Researcher: The target is cytoplasmic polyadenylation element-binding protein 1 from Strongyloidea, or possibly one domain of it: MRDKPVQVRPWRLADMDFISNPRTLMDPRRTVFIGGVPRPTRASELAECLQRLYGPVCYVGIDIDPELKYPKGAARVSFVTTQAFIAAINGRFVHVHHGESQKRVEIKPYVMDEQMCDHCEGKQCSSRYAPYFCGDVDCLQYYCESCWDRIHYRPGSRRSEHRPLVRMGDQTKVLPRPPHHCSRTTRNFGGSSQTRHFSASLSI

The starting design is an 84-residue minibinder: EPPEIIEKDGNIFINSPDVNIFIDIDKVDPDFSGLLSENGKPVKSLKIKYNPETNELKVTLIFEDGEKEVTAEEFVEIVLKLLQ

Computed backbone of the complex, before any changes:
Amino acid sequence: MRDKPVQVRPWRLADMDFISNPRTLMDPRRTVFIGGVPRPTRASELAECLQRLYGPVCYVGIDIDPELKYPKGAARVSFVTTQAFIAAINGRFVHVHHGESQKRVEIKPYVMDEQMCDHCEGKQCSSRYAPYFCGDVDCLQYYCESCWDRIHYRPGSRRSEHRPLVRMGDQTKVLPRPPHHCSRTTRNFGGSSQTRHFSASLSI
Amino acid sequence: EPPEIIEKDGNIFINSPDVNIFIDIDKVDPDFSGLLSENGKPVKSLKIKYNPETNELKVTLIFEDGEKEVTAEEFVEIVLKLLQ
């Protein structure tokens, strides 16, 4: 019988971030979340893998557990181009090294807080932040509730199959589709974006 | 300054200004070879003694031909040499 080694897994602060060009602004519409990332994975290693597979990356951040001061198994990645972001979302996975083997990890859209609606720019929502992101390649935009309905609940539109993504704490959740109807006042979404969100998962 | 030691679920985290270390312990069958050396000797495995009342950590390096107990500070230095 062979002894298994105790694995020693060092982590440096320089391993936490990859920034390709500090003058490049990150676009909230081009950011993904990656869970199940091996502890540790260096941000530069993850950036290299993603750039090779999907296209230019401007930022990778490895999420740190604040009590343990060590990676918690999640990362955020921003792409330089919309094309690279679409390729990553459509590809859904990346393989990262874990010891002598590889681990397949899933790539999901990451919904940023405090984004204005891309359609109305605040005009339809009293300048409140947009709660919904549409991760479908035909949209890739943030919507307030009114603009979501206007864009997505049109007769004969394939966009009616799109599901809104929302930020819930530090996670992105897929909401079920609200029932289609003529009046939003009959729904329990009135007045507060915090009171009712359906939970769903984006998974294979 | 001595490193910070955190124990969670049987695992040890050693935090210092230059490196943070996760010791992933398999209590039944640890697999540790060729990743660390001390004075040219490969380390075959580790034994960990953690005292939660004093928060003291002792690391025993196990070689093919013997053992050496080191402090957490000494262990951080060994790991830093590997990373160079």

Where do they meet?

Modeller: The binder's third strand pairs with the target's strand around Gln7 to Trp11. Hydrophobic binder side chains cover the target's Val6, Val8 and Pro10, while the binder's first two strands meet a target loop bearing Leu68, Lys69 and Tyr70. All structures and binding effects here come from prediction, not laboratory measurement.

Researcher: Do the binder replacements N20V and K47Y disrupt association?

Modeller: No, they are predicted to promote it, giving a new running best. Val20 gives up a hydrogen bond to the target's Lys69 backbone but rests against Lys69 and Tyr70, keeping its strand pairing with Trp11. Tyr47 lies along the target's Asp3, Lys4 and Pro5, where lysine had no stable contact. Either could help by burying more surface.

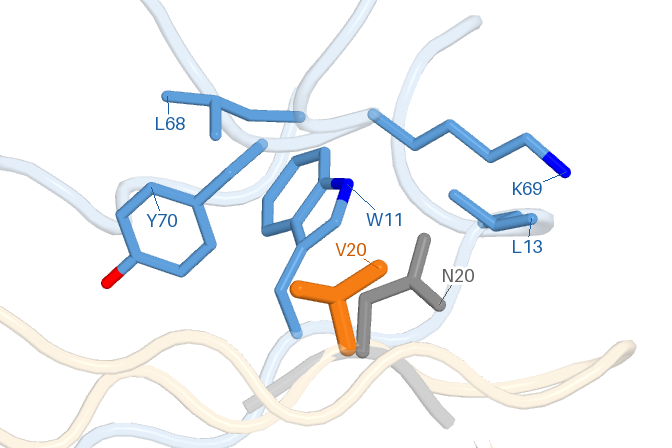
N20V near the target's Trp11, Lys69 and Tyr70, with the old side chain gray, the new one orange and target residues blue. These views use one predicted model apiece and draw its polar contacts as dashes; the text follows the consensus of the predictions, so the two can differ.

Researcher: Is the F22P, D24N variant a poorer binder than the running best?

Modeller: Yes, it is predicted to be poorer. Proline lacks an amide hydrogen, and position 22 loses its backbone bond to the target's Arg9. Neutral Asn24 also gives up the salt bridge to that arginine.

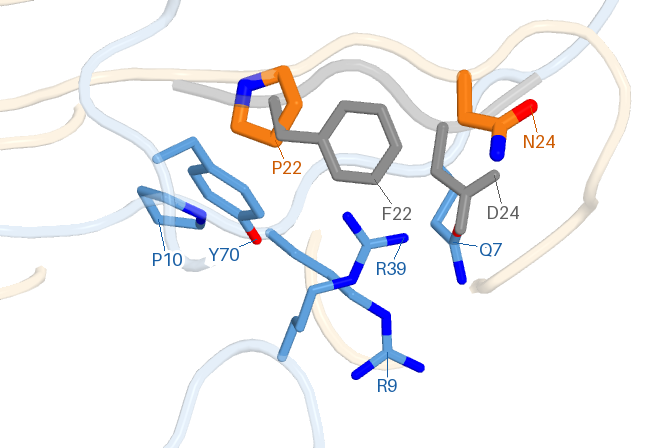
F22P and D24N near the target's Gln7, Arg9 and Tyr70.

Researcher: Is complex formation favoured or disfavoured by D24R with I48F?

Modeller: Neither; the prediction is about the same. Arg24 loses the salt bridge to the target's Arg9 but keeps its backbone bond to Gln7, while Phe48 reaches Val8 as well as Val6. The bridge may be dispensable, or the added packing may compensate.

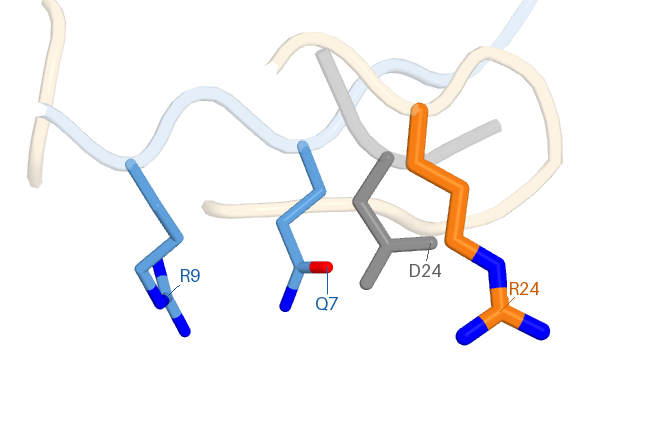
D24R beside the target's Gln7 and Arg9.

Researcher: Would you classify F13M with Q84Y as affinity-enhancing, affinity-reducing or neutral?

Modeller: Strongly affinity-reducing, as modelled. Met13 still touches the target's Leu68 and Tyr70, and Tyr84 gains contact with Arg12. The binder's Lys8 loses a salt bridge to the target's Asp65, but the contacts hardly explain so large a drop.

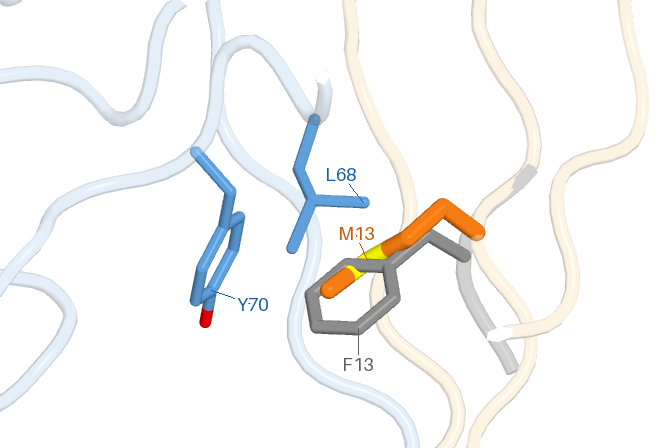
F13M beside the target's Leu68 and Tyr70.

Researcher: Does I25M with E67D disrupt association?

Modeller: Yes, in the prediction. Met25 meets the target's Val6 as isoleucine did, and binder position 67 stays off the interface. The binder's Asp31 comes near the target's Glu100, so repulsion may contribute.

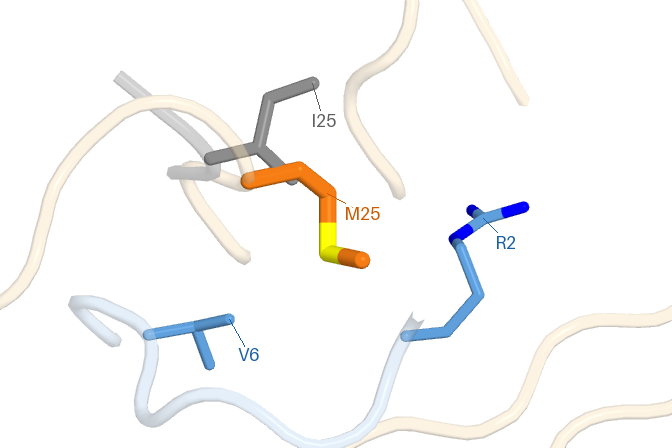
I25M with the target's Arg2 and Val6.

Researcher: Is the S33V variant a poorer binder than the running best?

Modeller: No, it is predicted to be equivalent. Valine adds contact with the target's Val8, but the binder's Leu46 loses its backbone bond to the target's Val6, perhaps cancelling the gain.

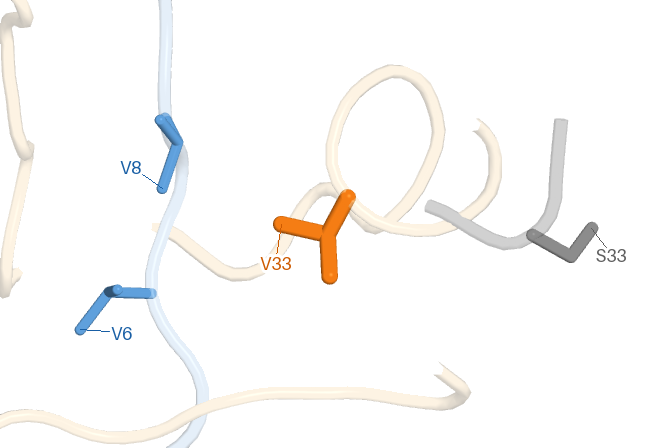
S33V near the target's Val6 and Val8, with the old binder laid onto the new pose.

Researcher: Does Y47V favour or disfavour complex formation?

Modeller: The model disfavours it. Tyrosine spans the target's Asp3 to Pro5, whereas valine only grazes Asp3, and the neighbouring backbone bond to Val6 goes too. This single replacement suggests that Tyr47 helps hold that end of the target.

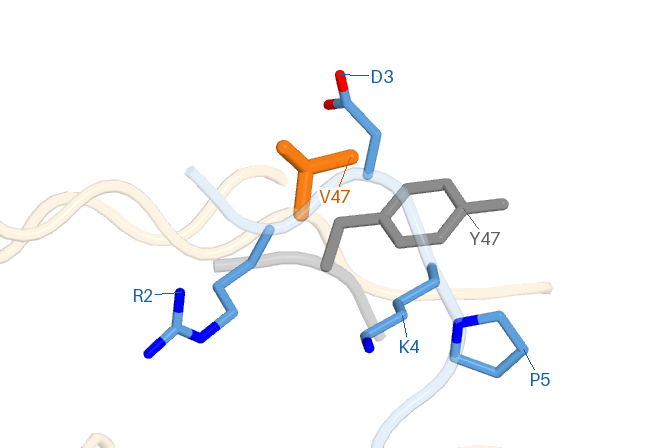
Y47V beside the target's Arg2 to Pro5.

Researcher: How would you classify F13L with Y47F?

Modeller: As sharply affinity-reducing in the prediction. Leu13 keeps contact with the target's Leu68 and Tyr70, but Phe47 only brushes Asp3 and Lys4. Tyrosine's hydroxyl may suit that polar stretch, and position 13 may prefer a ring, though the pair cannot separate these ideas.

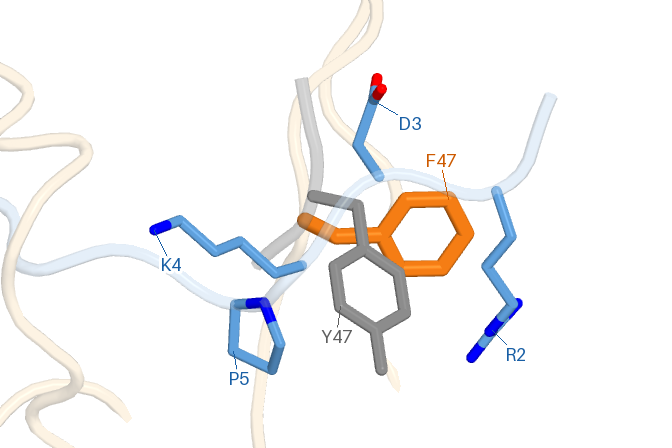
Y47F beside the target's Arg2 to Pro5.

Researcher: Does P30V with F32V disrupt association?

Modeller: Yes, severely, according to the model. Position 30 loses a faint touch on the target's Gln7, and Val32 no longer reaches Val8 as phenylalanine did. That probably uncovers hydrophobic surface, and removing proline may loosen the binder's loop.

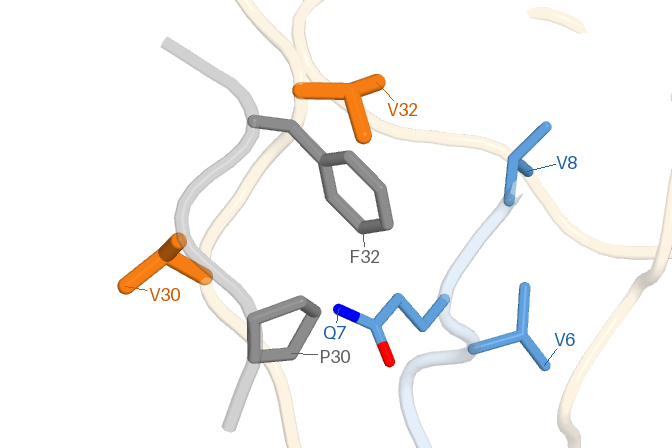
F32V and P30V near the target's Val6, Gln7 and Val8.

Researcher: Is the V79L variant a poorer binder than the running best?

Modeller: Yes, a poorer one is predicted. Valine in the binder's helix sits against the target's Pro10, while leucine only skims Val8 and Pro10. The binder's Leu46 and Tyr47 also lose contacts, suggesting that the extra bulk shifts the fit.

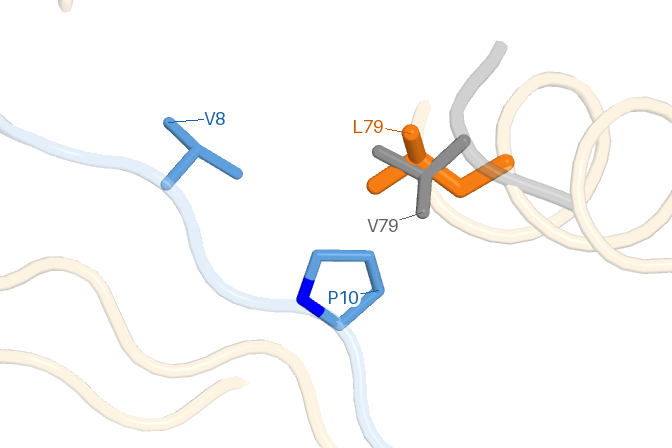
V79L near the target's Val8 and Pro10.

Researcher: Is complex formation favoured by F22L with F32I?

Modeller: It is predicted to be disfavoured. Leu22 keeps the target's Arg9 and Tyr70 as partners, and Ile32 touches Pro10 as well as Val8. Contacts elsewhere, with the target's Val6, Gln7 and Asp65, are lost. Flat rings may fit these positions better.

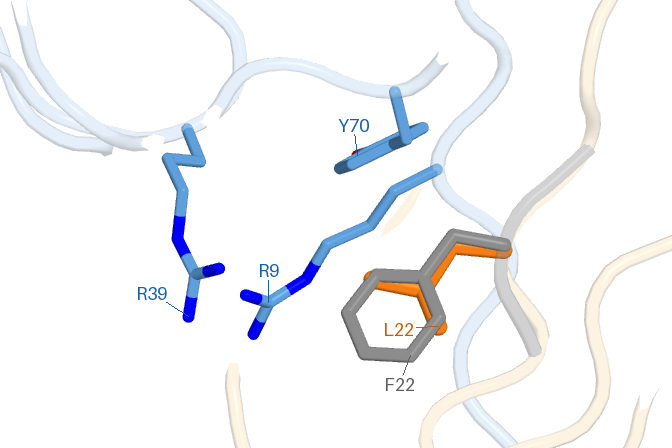
F22L near the target's Arg9, Arg39 and Tyr70.

Researcher: Is P30H with Y47D affinity-enhancing, affinity-reducing or neutral?

Modeller: Affinity-reducing, as computed. His30 makes only glancing contact with the target's Gln7 and Glu100. Asp47 loses hold of the target's Asp3 to Pro5, plausibly because it is short and shares Asp3's charge.

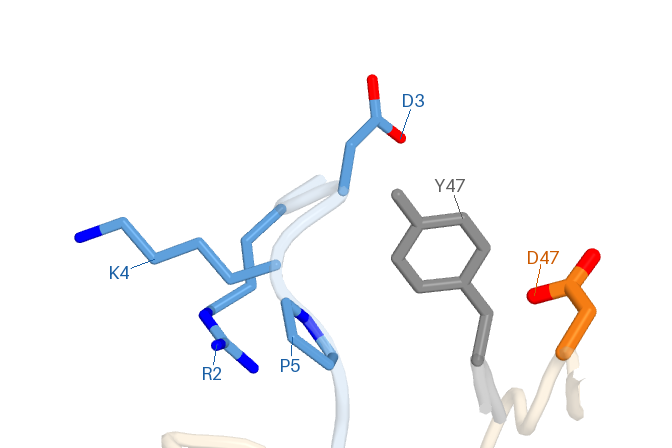
Y47D beside the target's Arg2 to Pro5.

Researcher: Does L46V disrupt association?

Modeller: No, association is predicted to improve, and this becomes the running best. Val46 keeps the backbone bond to the target's Val6 and nestles against both Val6 and Val8, where leucine's side chain met only Val8. A compact, beta-branched residue probably suits this strand.

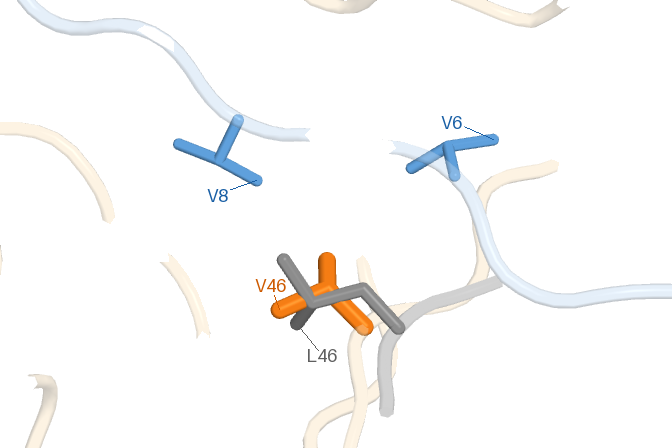
L46V beside the target's Val6 and Val8.

Researcher: Is the D29K, V46F variant a poorer binder than the running best?

Modeller: Yes, far poorer in the prediction. Lys29 gains packing on the target's Gln7, and Phe46 still touches Val6 and Val8, but its backbone bond disappears. The binder's Tyr47 and Ile48 lose contacts too, as though the ring wedges the chains apart, although Lys29 may contribute.

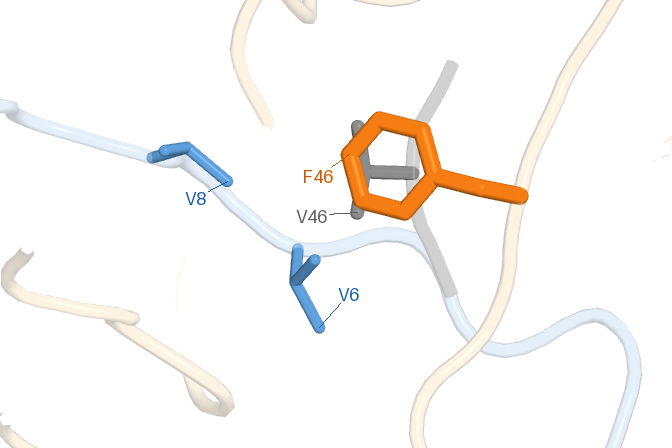
V46F beside the target's Val6 and Val8.

Researcher: Does P30W favour or disfavour complex formation?

Modeller: The prediction disfavours it. In the running best, proline rests on the target's His98 and Gly99; tryptophan instead meets Arg9, Pro10 and Pro40. Those new contacts seem not to repay the loss of proline's fit or rigidity.

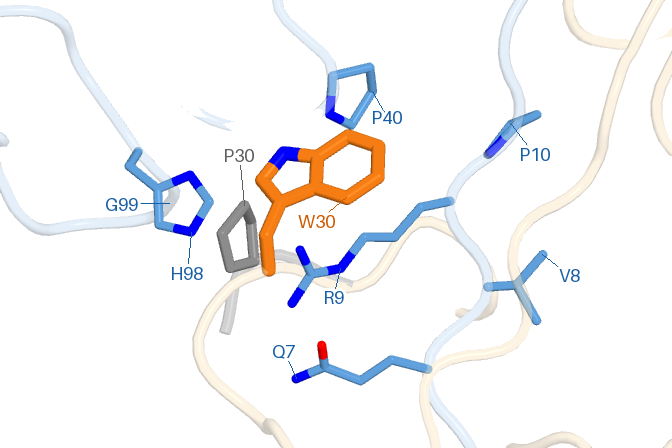
P30W near the target's Arg9, Pro10, Pro40, His98 and Gly99.

Researcher: How would you classify I21Y with L83W?

Modeller: As strongly affinity-reducing in the model, which cannot place the binder reliably. Ile21 lies lightly against the target's Val8 to Pro10, and Leu83 covers Pro10 and Arg12. Larger rings might crowd that space, but there are no trustworthy new contacts to confirm it.

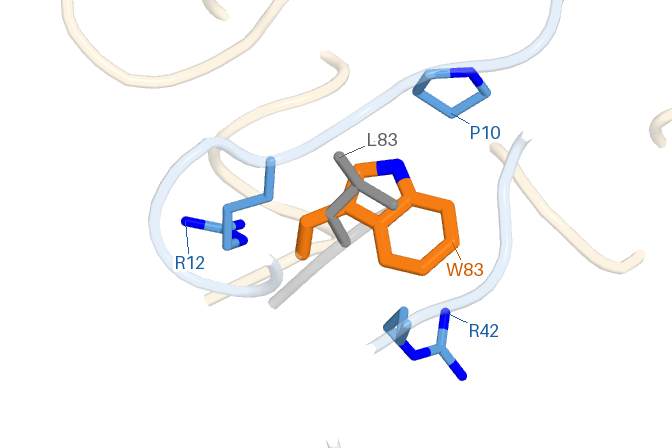
L83W with the target's Pro10, Arg12 and Arg42.

Researcher: Does V19L disrupt association?

Modeller: No, it is predicted to be essentially unaffected. Leucine extends valine's contact with the target's Trp11 to Pro10 and Arg12 without evident benefit, so Val19 stays.

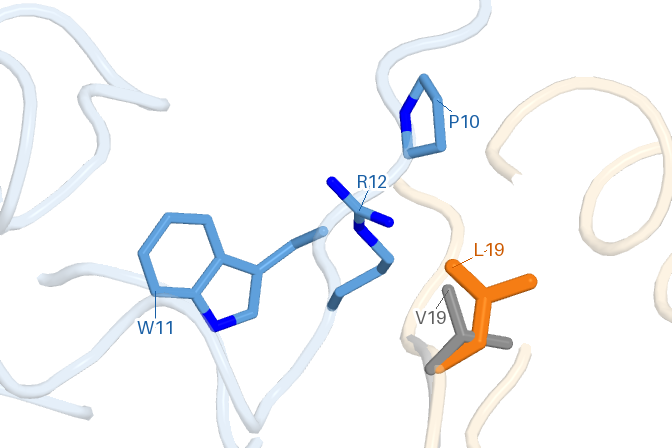
V19L beside the target's Pro10, Trp11 and Arg12.

Researcher: Is the N15Q, D18E variant a poorer binder than the running best?

Modeller: No, it is predicted to be better, and both replacements are kept. The longer Gln15 hydrogen-bonds to the target's backbone at Glu67 as well as Leu68, while Glu18 keeps aspartate's backbone bond to the target's Leu13. Glutamine's reach is a plausible cause, though it is not tested alone.

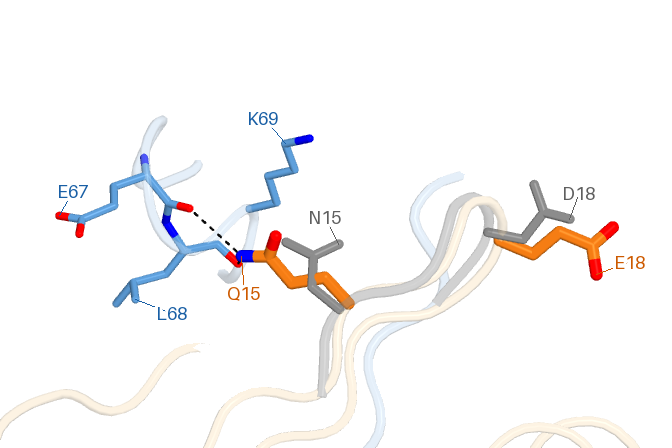
N15Q and D18E with the target's Glu67, Leu68 and Lys69.

Researcher: Which design is best overall?

Modeller: The one carrying N15Q, D18E, N20V, L46V and K47Y, with a confidently modelled interface and a far better prediction than the start: EPPEIIEKDGNIFIQSPEVVIFIDIDKVDPDFSGLLSENGKPVKSVYIKYNPETNELKVTLIFEDGEKEVTAEEFVEIVLKLLQ

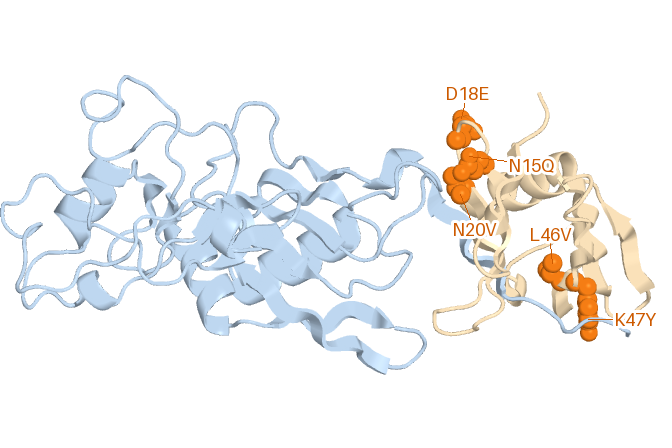
The final complex, with the target pale blue, the binder pale orange and side chains that differ from the start as orange spheres.

Researcher: What does this target want from a binder?

Modeller: The predictions favour backbone pairing along the target's Val6 to Leu13, through binder positions 18, 20, 22, 24, 32 and 46, with closely fitted hydrophobic side chains around it. Single replacements support compact valines at 46 and 79, against the target's Val6, Val8 and Pro10. They also support tyrosine at 47, over the target's Lys4 and Pro5, and proline at 30, by its His98.

Paired replacements suggest, less firmly, keeping phenylalanine at 13 and 22 by the target's Tyr70, and at 32 on its Val8. They also point to valine at 20 and glutamine at 15 for the target's Glu67 to Tyr70 loop, and to leucine at 83 on its Pro10 and Arg12.

The predictions argue against proline in the pairing strand, short side chains at 47, and added bulk at 30, 79 and probably 46. Extra contact alone, as at 19 or 33, brings no predicted gain.